The starting design is a 76-residue minibinder that rests two helices and their connecting loop against a largely helical surface of its target, a RiboL-PSP-HEPN domain-containing protein from Pseudonocardiaceae.

Target sequence: MGDYKTESLKSFVDSIREVEVLLNAEGRPEKSLPEPGDRRDSRDLKNALSRAGLVMLVAHFEGFVKSSLAEYVDAICDAKPPSRRVPDALLDLFTKERIRELSQTEDGKQRALRMRRLFAVYSDLWDEDRSINPRLISGSVLARQFTNAGPESLGAALMLVGVDDPIGDIQGDVRSRGGLAKVNVGVKLQEIVGKRNKIAHGDLTEKPVNSEVRDYLLFLLKVAEAIDELISGRIEYSCSLR

Starting binder: MSEELKKKLDKFVKELAKIQKKLQDEGVSPSMIVMVGFIATQEFAQKYGLGLTEEEFEEFAKEVIKEALERAKKLS

Predicted structure:
């Protein structure tokens, strides 16, 4: 039950292999030491592999989240469920842009056309028994709501697909998988994103050790698996005939 | 640039070339190999106090990465 492995998760698992290559290129203690006086230079250069690895890891995870959100909308577009099976927050996301567009239209004829479209076309989106019209929703619009892997952005995006307590649900799942029984997922996500941001802005005091980046990789893989379960469950709910 | 700094830069580029060759051989994407080079060059520039503006650093890093990749071609 709920064995909906998304294509997004498969792609994420494949993509983090480059991160492992970078970490492996750095990660062994060098058995042959560089010339005297050069040991720190070689270590600092090799740490660039861990720093690049962390930046790449976070970028791949953020791409996975965007792809998973788009995958939910694609499933809705394919199944065309009744509107009552789709979260109000998601319907609002697609409707409010039309309202904003209308309010900013200066030309009277153009405004009248947009008003007719809003009330003749978009009102059906809010009729609970009407099948979702796939022309009115977009995976890319939803994916753009997700800005970074921080707990606030991740939580807000998952609430749009109907997850009521996203960070709490992820935390429960991650803790249940073993090895991370006491993890605070929100704090860990903030830590990882914060370190990525410092590295991206050239803050060279941020030098995670190789084992730390490997621990972040394992953690984000478990978070991704939890998100996959949540998205698969939402797809099942929205798209099931049951 | 001092002769001591030139020697440090040459050694840095040689080491970067070894890393880039290894990453190429393991199939790492060119864009990620360049990102590694960029991050490593940031470390070098700060360590030796080059005092480069953002634009000057980007030009410097491009030349360092280009030279390292040219040297990586010669590694067997």
């Amino acid at each position: 039950m709920g064995d909906y492995k998304t294509e997004s998760l498969k792609s994420f698992v494949d993509s983090i292999r480059e991160v492992e290559v970078l970490l492996n290129a750095e990660g062994r203690p060098e058995k042959s030491l560089p010339e005297p006086g050069d040991r720190r230079d070689s270590r600092d250069l090799k740490n660039a592999l861990s720093r690049a690895g962390l930046v790449m890891l976070v970028a791949h995870f953020e791409g996975f989240v965007k792809s998973s959100l788009a995958e939910y909308v694609d499933a809705i577009c394919d199944a065309k469920p009744p509107s009552r099976r789709v979260p109000d927050a998601l319907l609002d996301l697609f409707t409010k842009e039309r309202i904003r567009e209308l309010s900013q239209t200066e030309d009277g004829k153009q405004r009248a056309l947009r008003m007719r479209r809003l009330f003749a076309v978009y009102s059906d989106l809010w009729d609970e028994d009407r099948s979702i019209n796939p022309r009115l929703i977009s995976g890319s619009v939803l994916a753009r709501q997700f800005t970074n892997a921080g707990p606030e952005s991740l939580g807000a995006a998952l609430m749009l697909v109907g997850v009521d307590d996203p960070i709490g649900d992820i935390q429960g799942d991650v803790r249940s998988r073993g090895g991370l029984a006491k993890v605070n997922v929100g704090v860990k996500l903030q830590e990882i994103v914060g370190k990525r941001n410092k590295i991206a802005h050239g803050d060279l005091t941020e030098k995670p050790v190789n084992s730390e980046v490997r621990d972040y990789l394992l953690f984000l893989l478990k978070v991704a698996e939890a998100i996959d379960e949540l998205i698969s469950g939402r797809i099942e709910y929205s798209c099931s005939l049951r | 640039m001092s002769e001591e700094l030139k020697k440090k830069l040459d050694k840095f580029v040689k080491e970067l070339a070894k890393i880039q060759k290894k990453l190429q051989d393991e199939g790492v994407s060119p864009s990620m190999i360049v990102m590694v080079g960029f991050i490593a060059t940031q470390e070098f520039a700060q360590k030796y106090g080059l005092g480069l503006t953002e634009e000057e650093f980007e030009e410097f890093a491009k030349e360092v990465i280009k030279e390292a990749l040219e040297r990586a071609k010669k590694l067997s």

The binder's first helix lies across target Val21, Leu22, Ala25, Leu45 and Leu49, while binder Ser29, in the loop, hydrogen-bonds through its backbone to target Glu18. The second helix runs from target Met56 past Ala52 and Ala48 to a charged patch around Asp41, Asp44 and Arg51.

All structures and outcomes here are computed predictions, untested by experiment. Each step makes one or more swaps in the reference, meaning the best design so far.

Q: Does Glu43→Trp weaken or strengthen predicted binding?

A: It strengthens it, in the model. Glu43, on the binder's second helix, forms salt bridges with target Arg51 and Lys207 but also sits near the like charge of Asp44. Tryptophan gives up those bridges and lies against target Asp41, Asp44 and Leu45. Relief from repulsion and a broad ring to pack with probably outweigh the loss. Trp43 enters the reference.

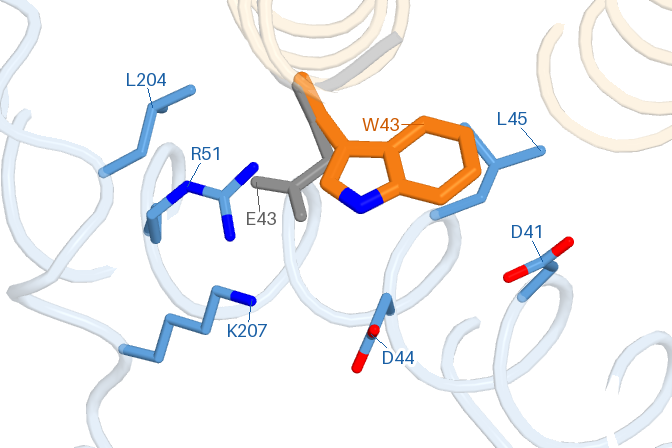
Glu43→Trp near target Asp41, Asp44, Leu45 and Arg51, with the old side chain gray, the new one orange and target residues blue. Only one of the repeated predictions is pictured each time, with dashes for its possible hydrogen bonds; the discussion ignores those that don't recur across predictions.

Q: What would you expect Glu15→Phe to do to binding strength, if anything?

A: Probably weaken it. On the binder's first helix, phenylalanine keeps the glutamate's contact with target Leu45 and adds Leu33. Despite other gains nearby, binder Lys11 loses its salt bridge to target Asp38, and binder Ile19 and Leu23 come off target Leu49. The ring seems to suit the leucines while unsettling its neighbours in this design. The reference keeps Glu15.

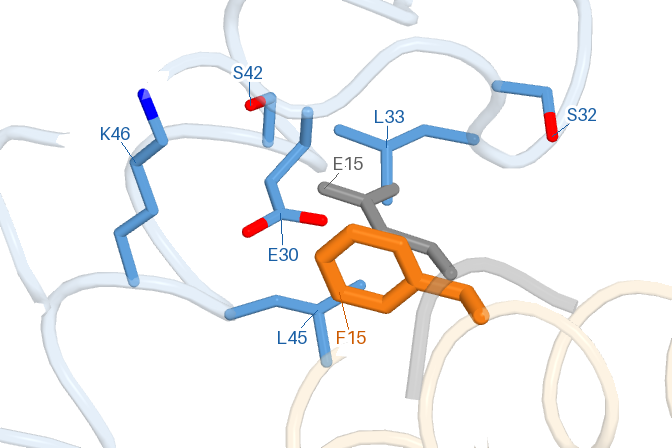
Glu15→Phe with target Leu33, Leu45 and Lys46.

Q: Glu15→Ser, Lys22→Glu and Trp43→Leu together: good idea or bad idea for binding?

A: Bad idea, by the prediction; binding drops sharply. Ser15 only grazes target Pro34 and Leu45. Binder position 22 trades packing on target Ala25 for a salt bridge with Arg28, and Leu43 faces target Ala48, Arg51 and Leu204 instead of the tryptophan's patch. Thinner cover over Leu45 may be the cost, but no single swap can be blamed. None is kept.

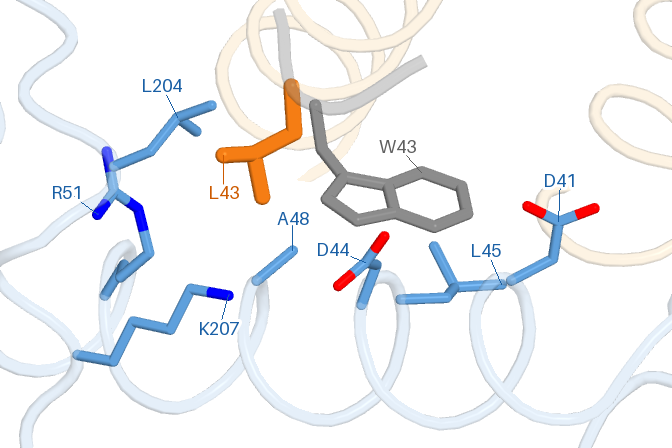
Trp43→Leu among target Asp41, Asp44, Leu45, Ala48, Arg51 and Leu204.

Q: What does Leu23→Ala do to the binder's predicted affinity?

A: It lowers it greatly. Leu23, late in the binder's first helix, nestles against target Leu22 and Leu49. With alanine, the model cannot place the binder reliably, so there are no new contacts to read. A methyl group is presumably too short to fill this hydrophobic spot. Leu23 stays.

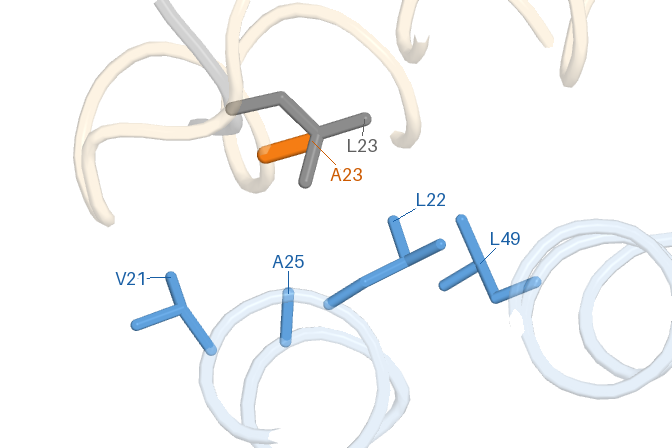
Leu23→Ala beside target Val21, Leu22, Ala25 and Leu49.

Q: How would you describe the impact of Gln20→Leu on binding?

A: Negligible, most likely. Neither side chain holds a lasting contact with the target from this first-helix position, although binder Ile19 now touches target Lys46. The added hydrophobic surface apparently has no partner, and the reference is unchanged.

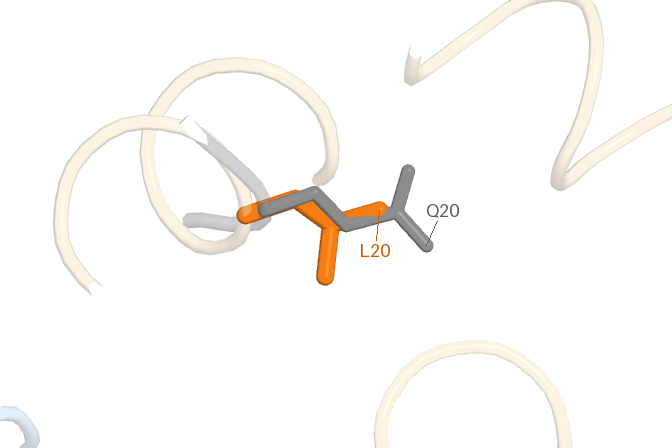
Gln20→Leu, with no target residue close enough to be drawn.

Q: Do Glu15→Phe, Ile39→Phe and Gln46→His together weaken or strengthen binding?

A: They are predicted to strengthen it. Phe39, in the middle of the binder's second helix, keeps the isoleucine's contacts with target Ala48, Arg51 and Ala52 and extends to Val55 and Ile199. Phe15 spreads from target Leu45 onto Leu33 and Pro34, while His46 meets target Leu204 as glutamine did.

The binder also shifts. Its Met32 gains target Val19 and its Gln42 gains Leu204, while its Lys11, Phe12 and Ile19 lose their holds on Asp38, Leu45 and Leu49, respectively. Since Phe15 alone was unfavorable, the accompanying swaps appear to matter, though their shares cannot be separated. All three enter the reference.

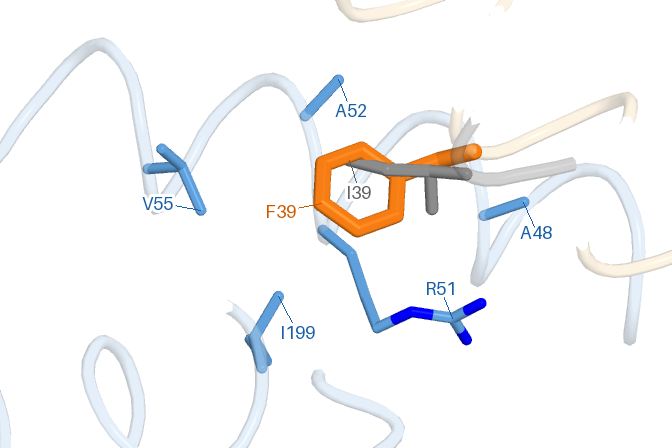
Ile39→Phe with target Ala48, Arg51, Ala52, Val55 and Ile199.

Q: What would you expect from Leu23→Glu?

A: Probably much weaker binding. Binder Leu23 rests on target Leu22, and glutamate in its place leaves the docking uncertain. Putting a carboxylate against a leucine is likely costly. Read alongside the alanine result, this suggests the position needs both bulk and nonpolar character. Leu23 is retained.

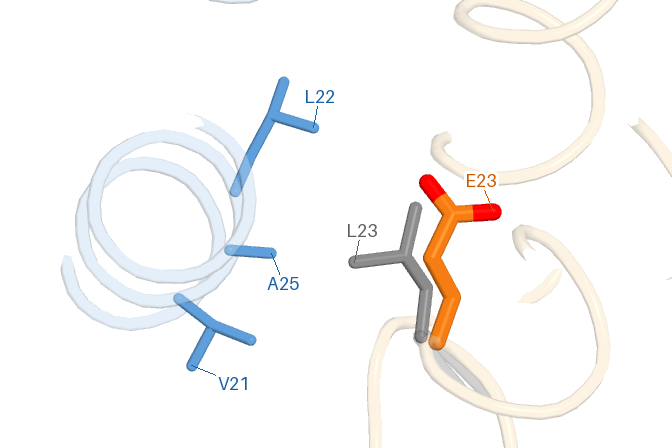
Leu23→Glu next to target Val21, Leu22 and Ala25.

Q: Ile19→Val: good idea or bad idea for binding?

A: Bad idea; predicted binding drops. Binder Ile19 now only brushes target Leu33, and valine makes similarly faint contact with Leu33, Pro34 and Leu49. Binder Met32 even picks up target Ala52. These contacts do not explain the decline. The reference keeps isoleucine.

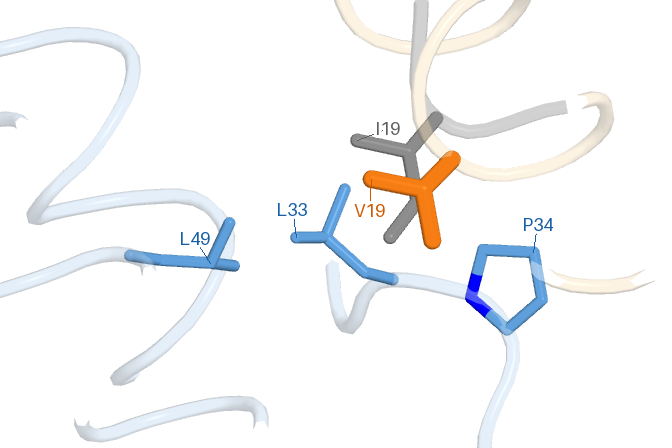
Ile19→Val near target Leu33, Pro34 and Leu49.

Q: What does Phe39→Val do to affinity for the target?

A: It lowers the computed affinity. Valine still meets target Ala48, Arg51 and Ala52 but falls short of Val55 and Ile199, and binder Gln42 loses target Leu204. New contacts from binder Phe12 and Val36 do not compensate. The small target alanines seem to leave room for a ring that can reach the hydrophobic residues beyond. Phe39 stays.

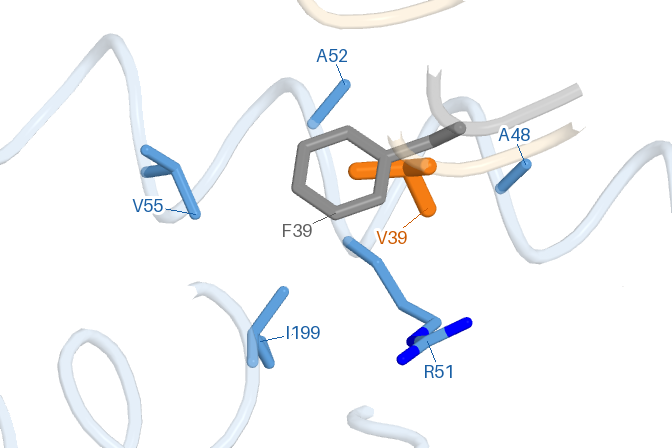
Phe39→Val facing target Ala48, Arg51, Ala52, Val55 and Ile199.

Q: How would you describe the impact of Met32→Arg on binding?

A: Strongly negative, most likely. Met32, early in the binder's second helix, fits among target Glu18, Val19, Leu22 and Met56. Arginine makes a salt bridge with Glu18 and keeps Met56 but loses Val19 and Leu22. Further along, binder Met35, Val36 and Phe39 lose target Ala52, Leu49 and Ala48, respectively. The ion pair seems a poor exchange for nonpolar packing, and Met32 remains.

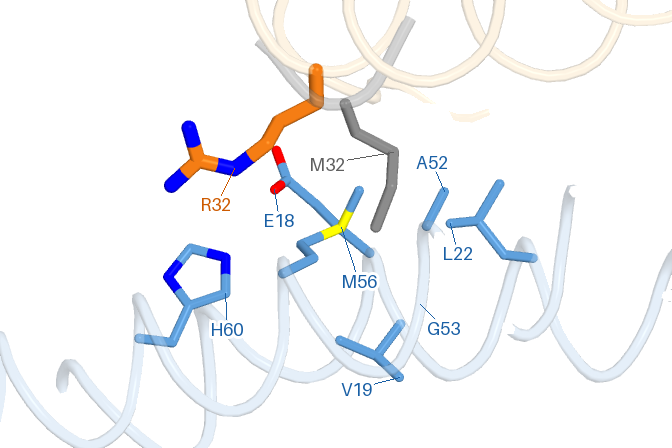
Met32→Arg among target Glu18, Val19, Leu22 and Met56.

Q: Does Met35→Thr weaken or strengthen binding?

A: It strengthens predicted binding. Binder Met35 touches target Ala52, Val55 and Met56, whereas threonine keeps just Ala52 and Met56. Losing a contact does not account for a gain. Perhaps a compact side chain fits more easily between binder Met32 and Phe39, but that is conjecture. Thr35 joins the reference.

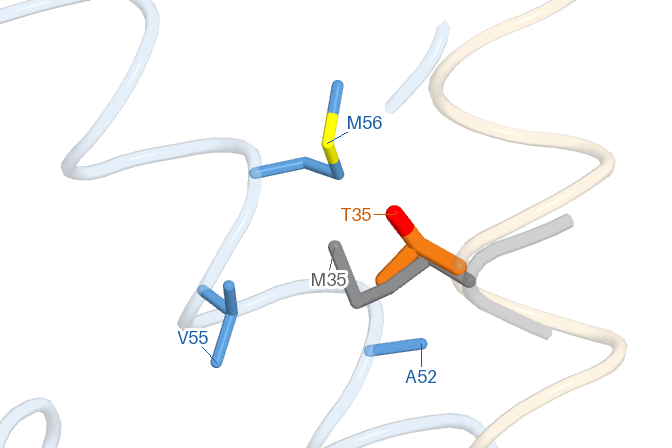
Met35→Thr against target Ala52, Val55 and Met56.

Q: What would you expect Lys8→Glu to do to binding, if anything?

A: Probably nothing. Neither residue engages the target consistently from this early part of the binder's first helix, which may be why reversing the charge matters so little. The reference keeps Lys8.

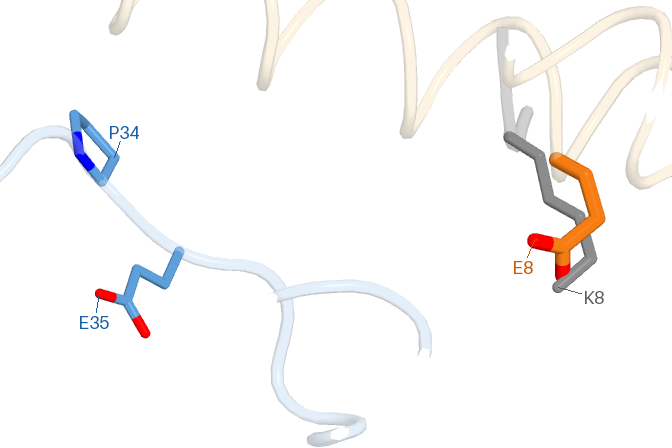
Lys8→Glu with target Pro34 and Glu35.

Q: Glu26→Val, Ser29→Leu and Tyr48→Arg together: good idea or bad idea?

A: Bad idea, the model suggests; expected binding falls steeply. In the reference, binder Glu26 leans on target Val21, Ser29 hydrogen-bonds to target Glu18 through both backbone and side chain, and Tyr48 has no stable partner on the target. The variant yields no trustworthy binding arrangement. Losing the serine hydroxyl is a plausible cause, but these swaps are not tested separately. All are dropped.

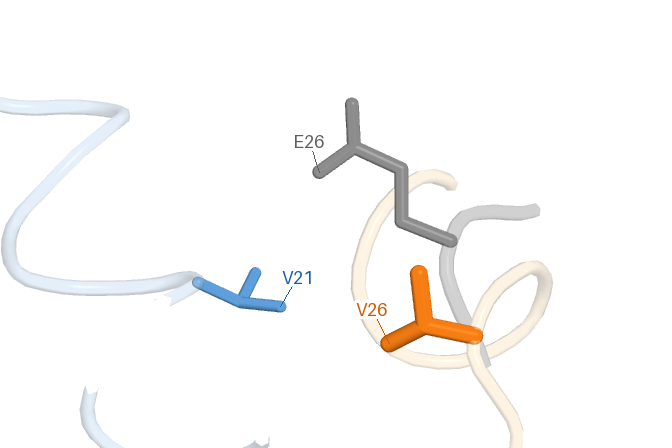
Glu26→Val beside target Val21.

Q: What does Phe15→Glu do to the binder's affinity?

A: It lowers predicted affinity a great deal. Binder Phe15 lies on target Leu45, while the restored glutamate touches Pro34 instead and the binder shifts position. Glutamate was preferred here earlier, so the ring's value evidently depends on the rest of the design. With positions 35, 39 and 46 changed, it may help hold the binder in its new seat. Phe15 stays.

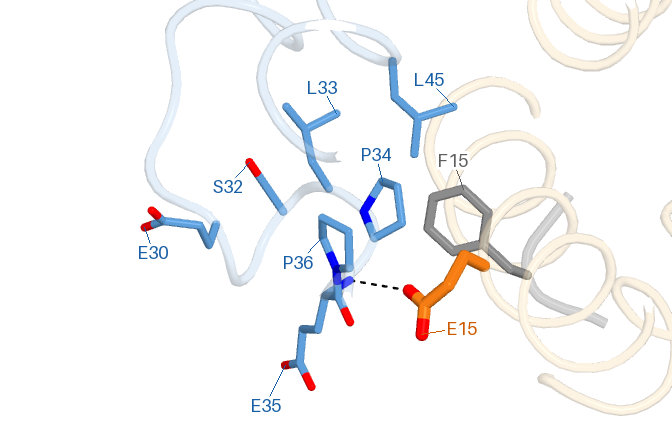
Phe15→Glu near target Leu33, Pro34, Glu35 and Leu45.

Q: How would you describe the combined impact of Lys8→Glu, Ala40→Gly and Gln42→Lys on binding?

A: Negative, most likely. Binder Glu8 remains out of contact, Gly40 skims target Leu45 and Ala48 where alanine skimmed Leu45, and Lys42 keeps the glutamine's contact with target Leu204. Binder Phe39 loses target Arg51. Because Lys8→Glu alone was neutral, suspicion falls on the other two: glycine can loosen a helix, and lysine brings positive charge toward Arg51. The reference stands.

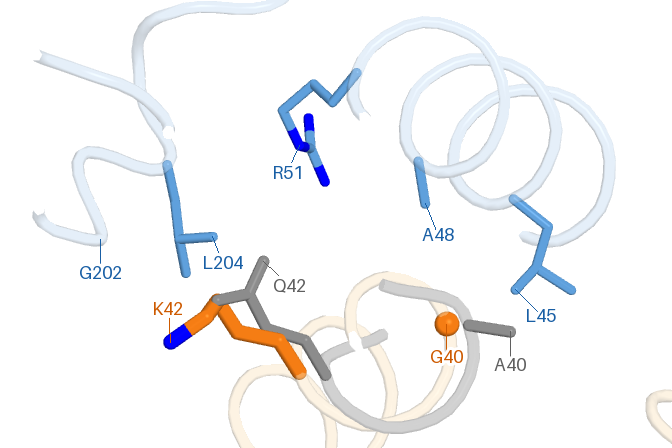
Gln42→Lys and Ala40→Gly with target Leu45, Ala48, Arg51 and Leu204.

Q: Does Gln42→Thr weaken or strengthen binding?

A: It weakens it severely, according to the prediction. Gln42 reaches from the binder's second helix to Leu204 in a target loop, and with threonine the model finds no dependable placement. Glutamine and lysine are both long enough to touch that leucine, whereas a short, branched residue may miss it or strain the helix. Gln42 is kept.

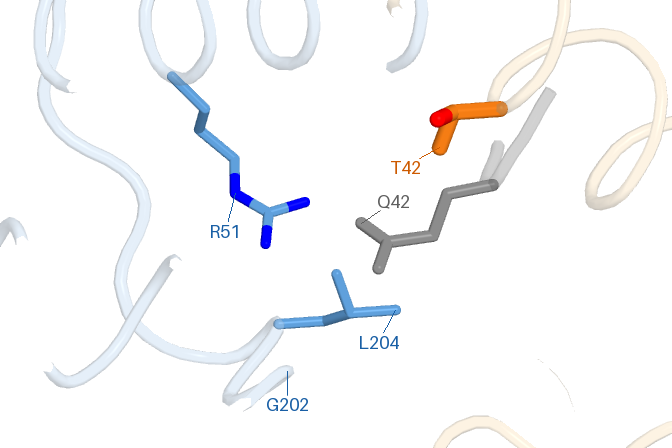
Gln42→Thr near target Arg51, Gly202 and Leu204.

Q: What would you expect Met32→Tyr to do to binding strength?

A: Probably weaken it greatly. Tyrosine retains the methionine's contacts with target Glu18, Val19, Leu22 and Met56 and adds a hydrogen bond to His60. Other polar contacts appear too, but binder Ser29 loses its backbone bond to target Glu18, binder Glu26 leaves Val21, and binder Thr35 leaves Met56. The rigid ring may push its neighbours out of place. As with arginine, a larger residue with a polar tip fares poorly, so Met32 stays.

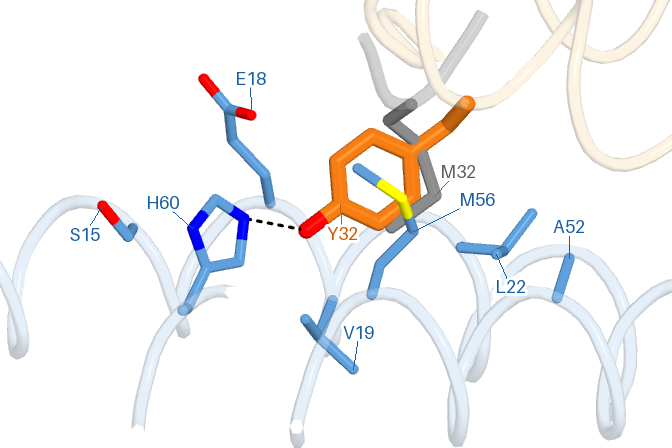
Met32→Tyr among target Glu18, Val19, Leu22, Met56 and His60.

Q: Phe44→Tyr: good idea or bad idea for binding?

A: Neither, really; predicted binding holds steady. Neither ring makes sustained contact with the target from this position on the binder's second helix, so the added hydroxyl seems to have little to do. The reference keeps Phe44.

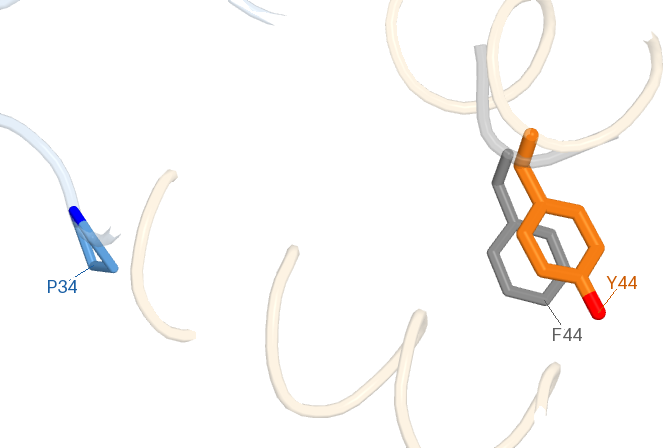
Phe44→Tyr with target Pro34.

The best design overall is the reference reached with Met35→Thr, which also carries Glu15→Phe, Ile39→Phe, Glu43→Trp and Gln46→His. It is predicted to bind far better than the start, and its interface is modelled with confidence.

Final binder: MSEELKKKLDKFVKFLAKIQKKLQDEGVSPSMIVTVGFFATQWFAHKYGLGLTEEEFEEFAKEVIKEALERAKKLS

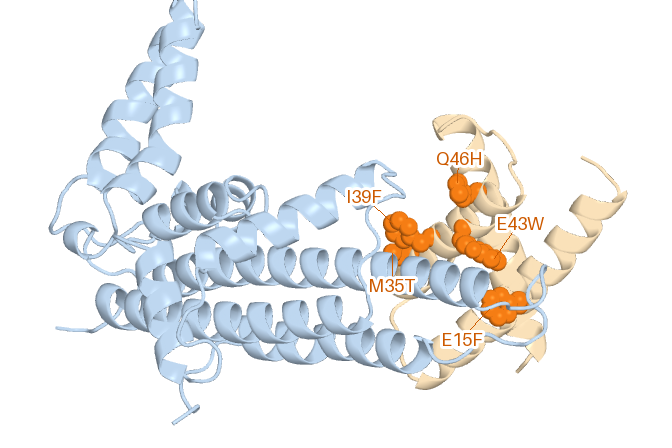
The whole final complex, with the target pale blue, the binder pale orange and the side chains that differ from the start as orange spheres.

For this target, the predictions favor well-fitted nonpolar packing. On the binder, that means a leucine-sized hydrophobe at 23 against target Leu22, flexible methionine at 32 among Val19, Leu22 and Met56, and an aromatic ring at 39 reaching Val55 and Ile199. They also favor compact threonine at 35 over target Ala52, tryptophan at 43 across Asp41 and Asp44, and isoleucine over valine at 19. Phenylalanine at 15, on target Leu45, is favored only alongside the later second-helix swaps.

Around this core, the best model has binder Ser29 hydrogen-bonded to target Glu18, Lys47 paired with Asp41, and Gln42 and His46 on Leu204, although of these only Gln42 is tested alone. Single swaps at binder positions 8, 20 and 44 make little predicted difference. The predictions argue against shrinking 23, 39 or 42, placing charge at 23 or 32, and putting tyrosine at 32, even when a swap brings a new salt bridge or hydrogen bond.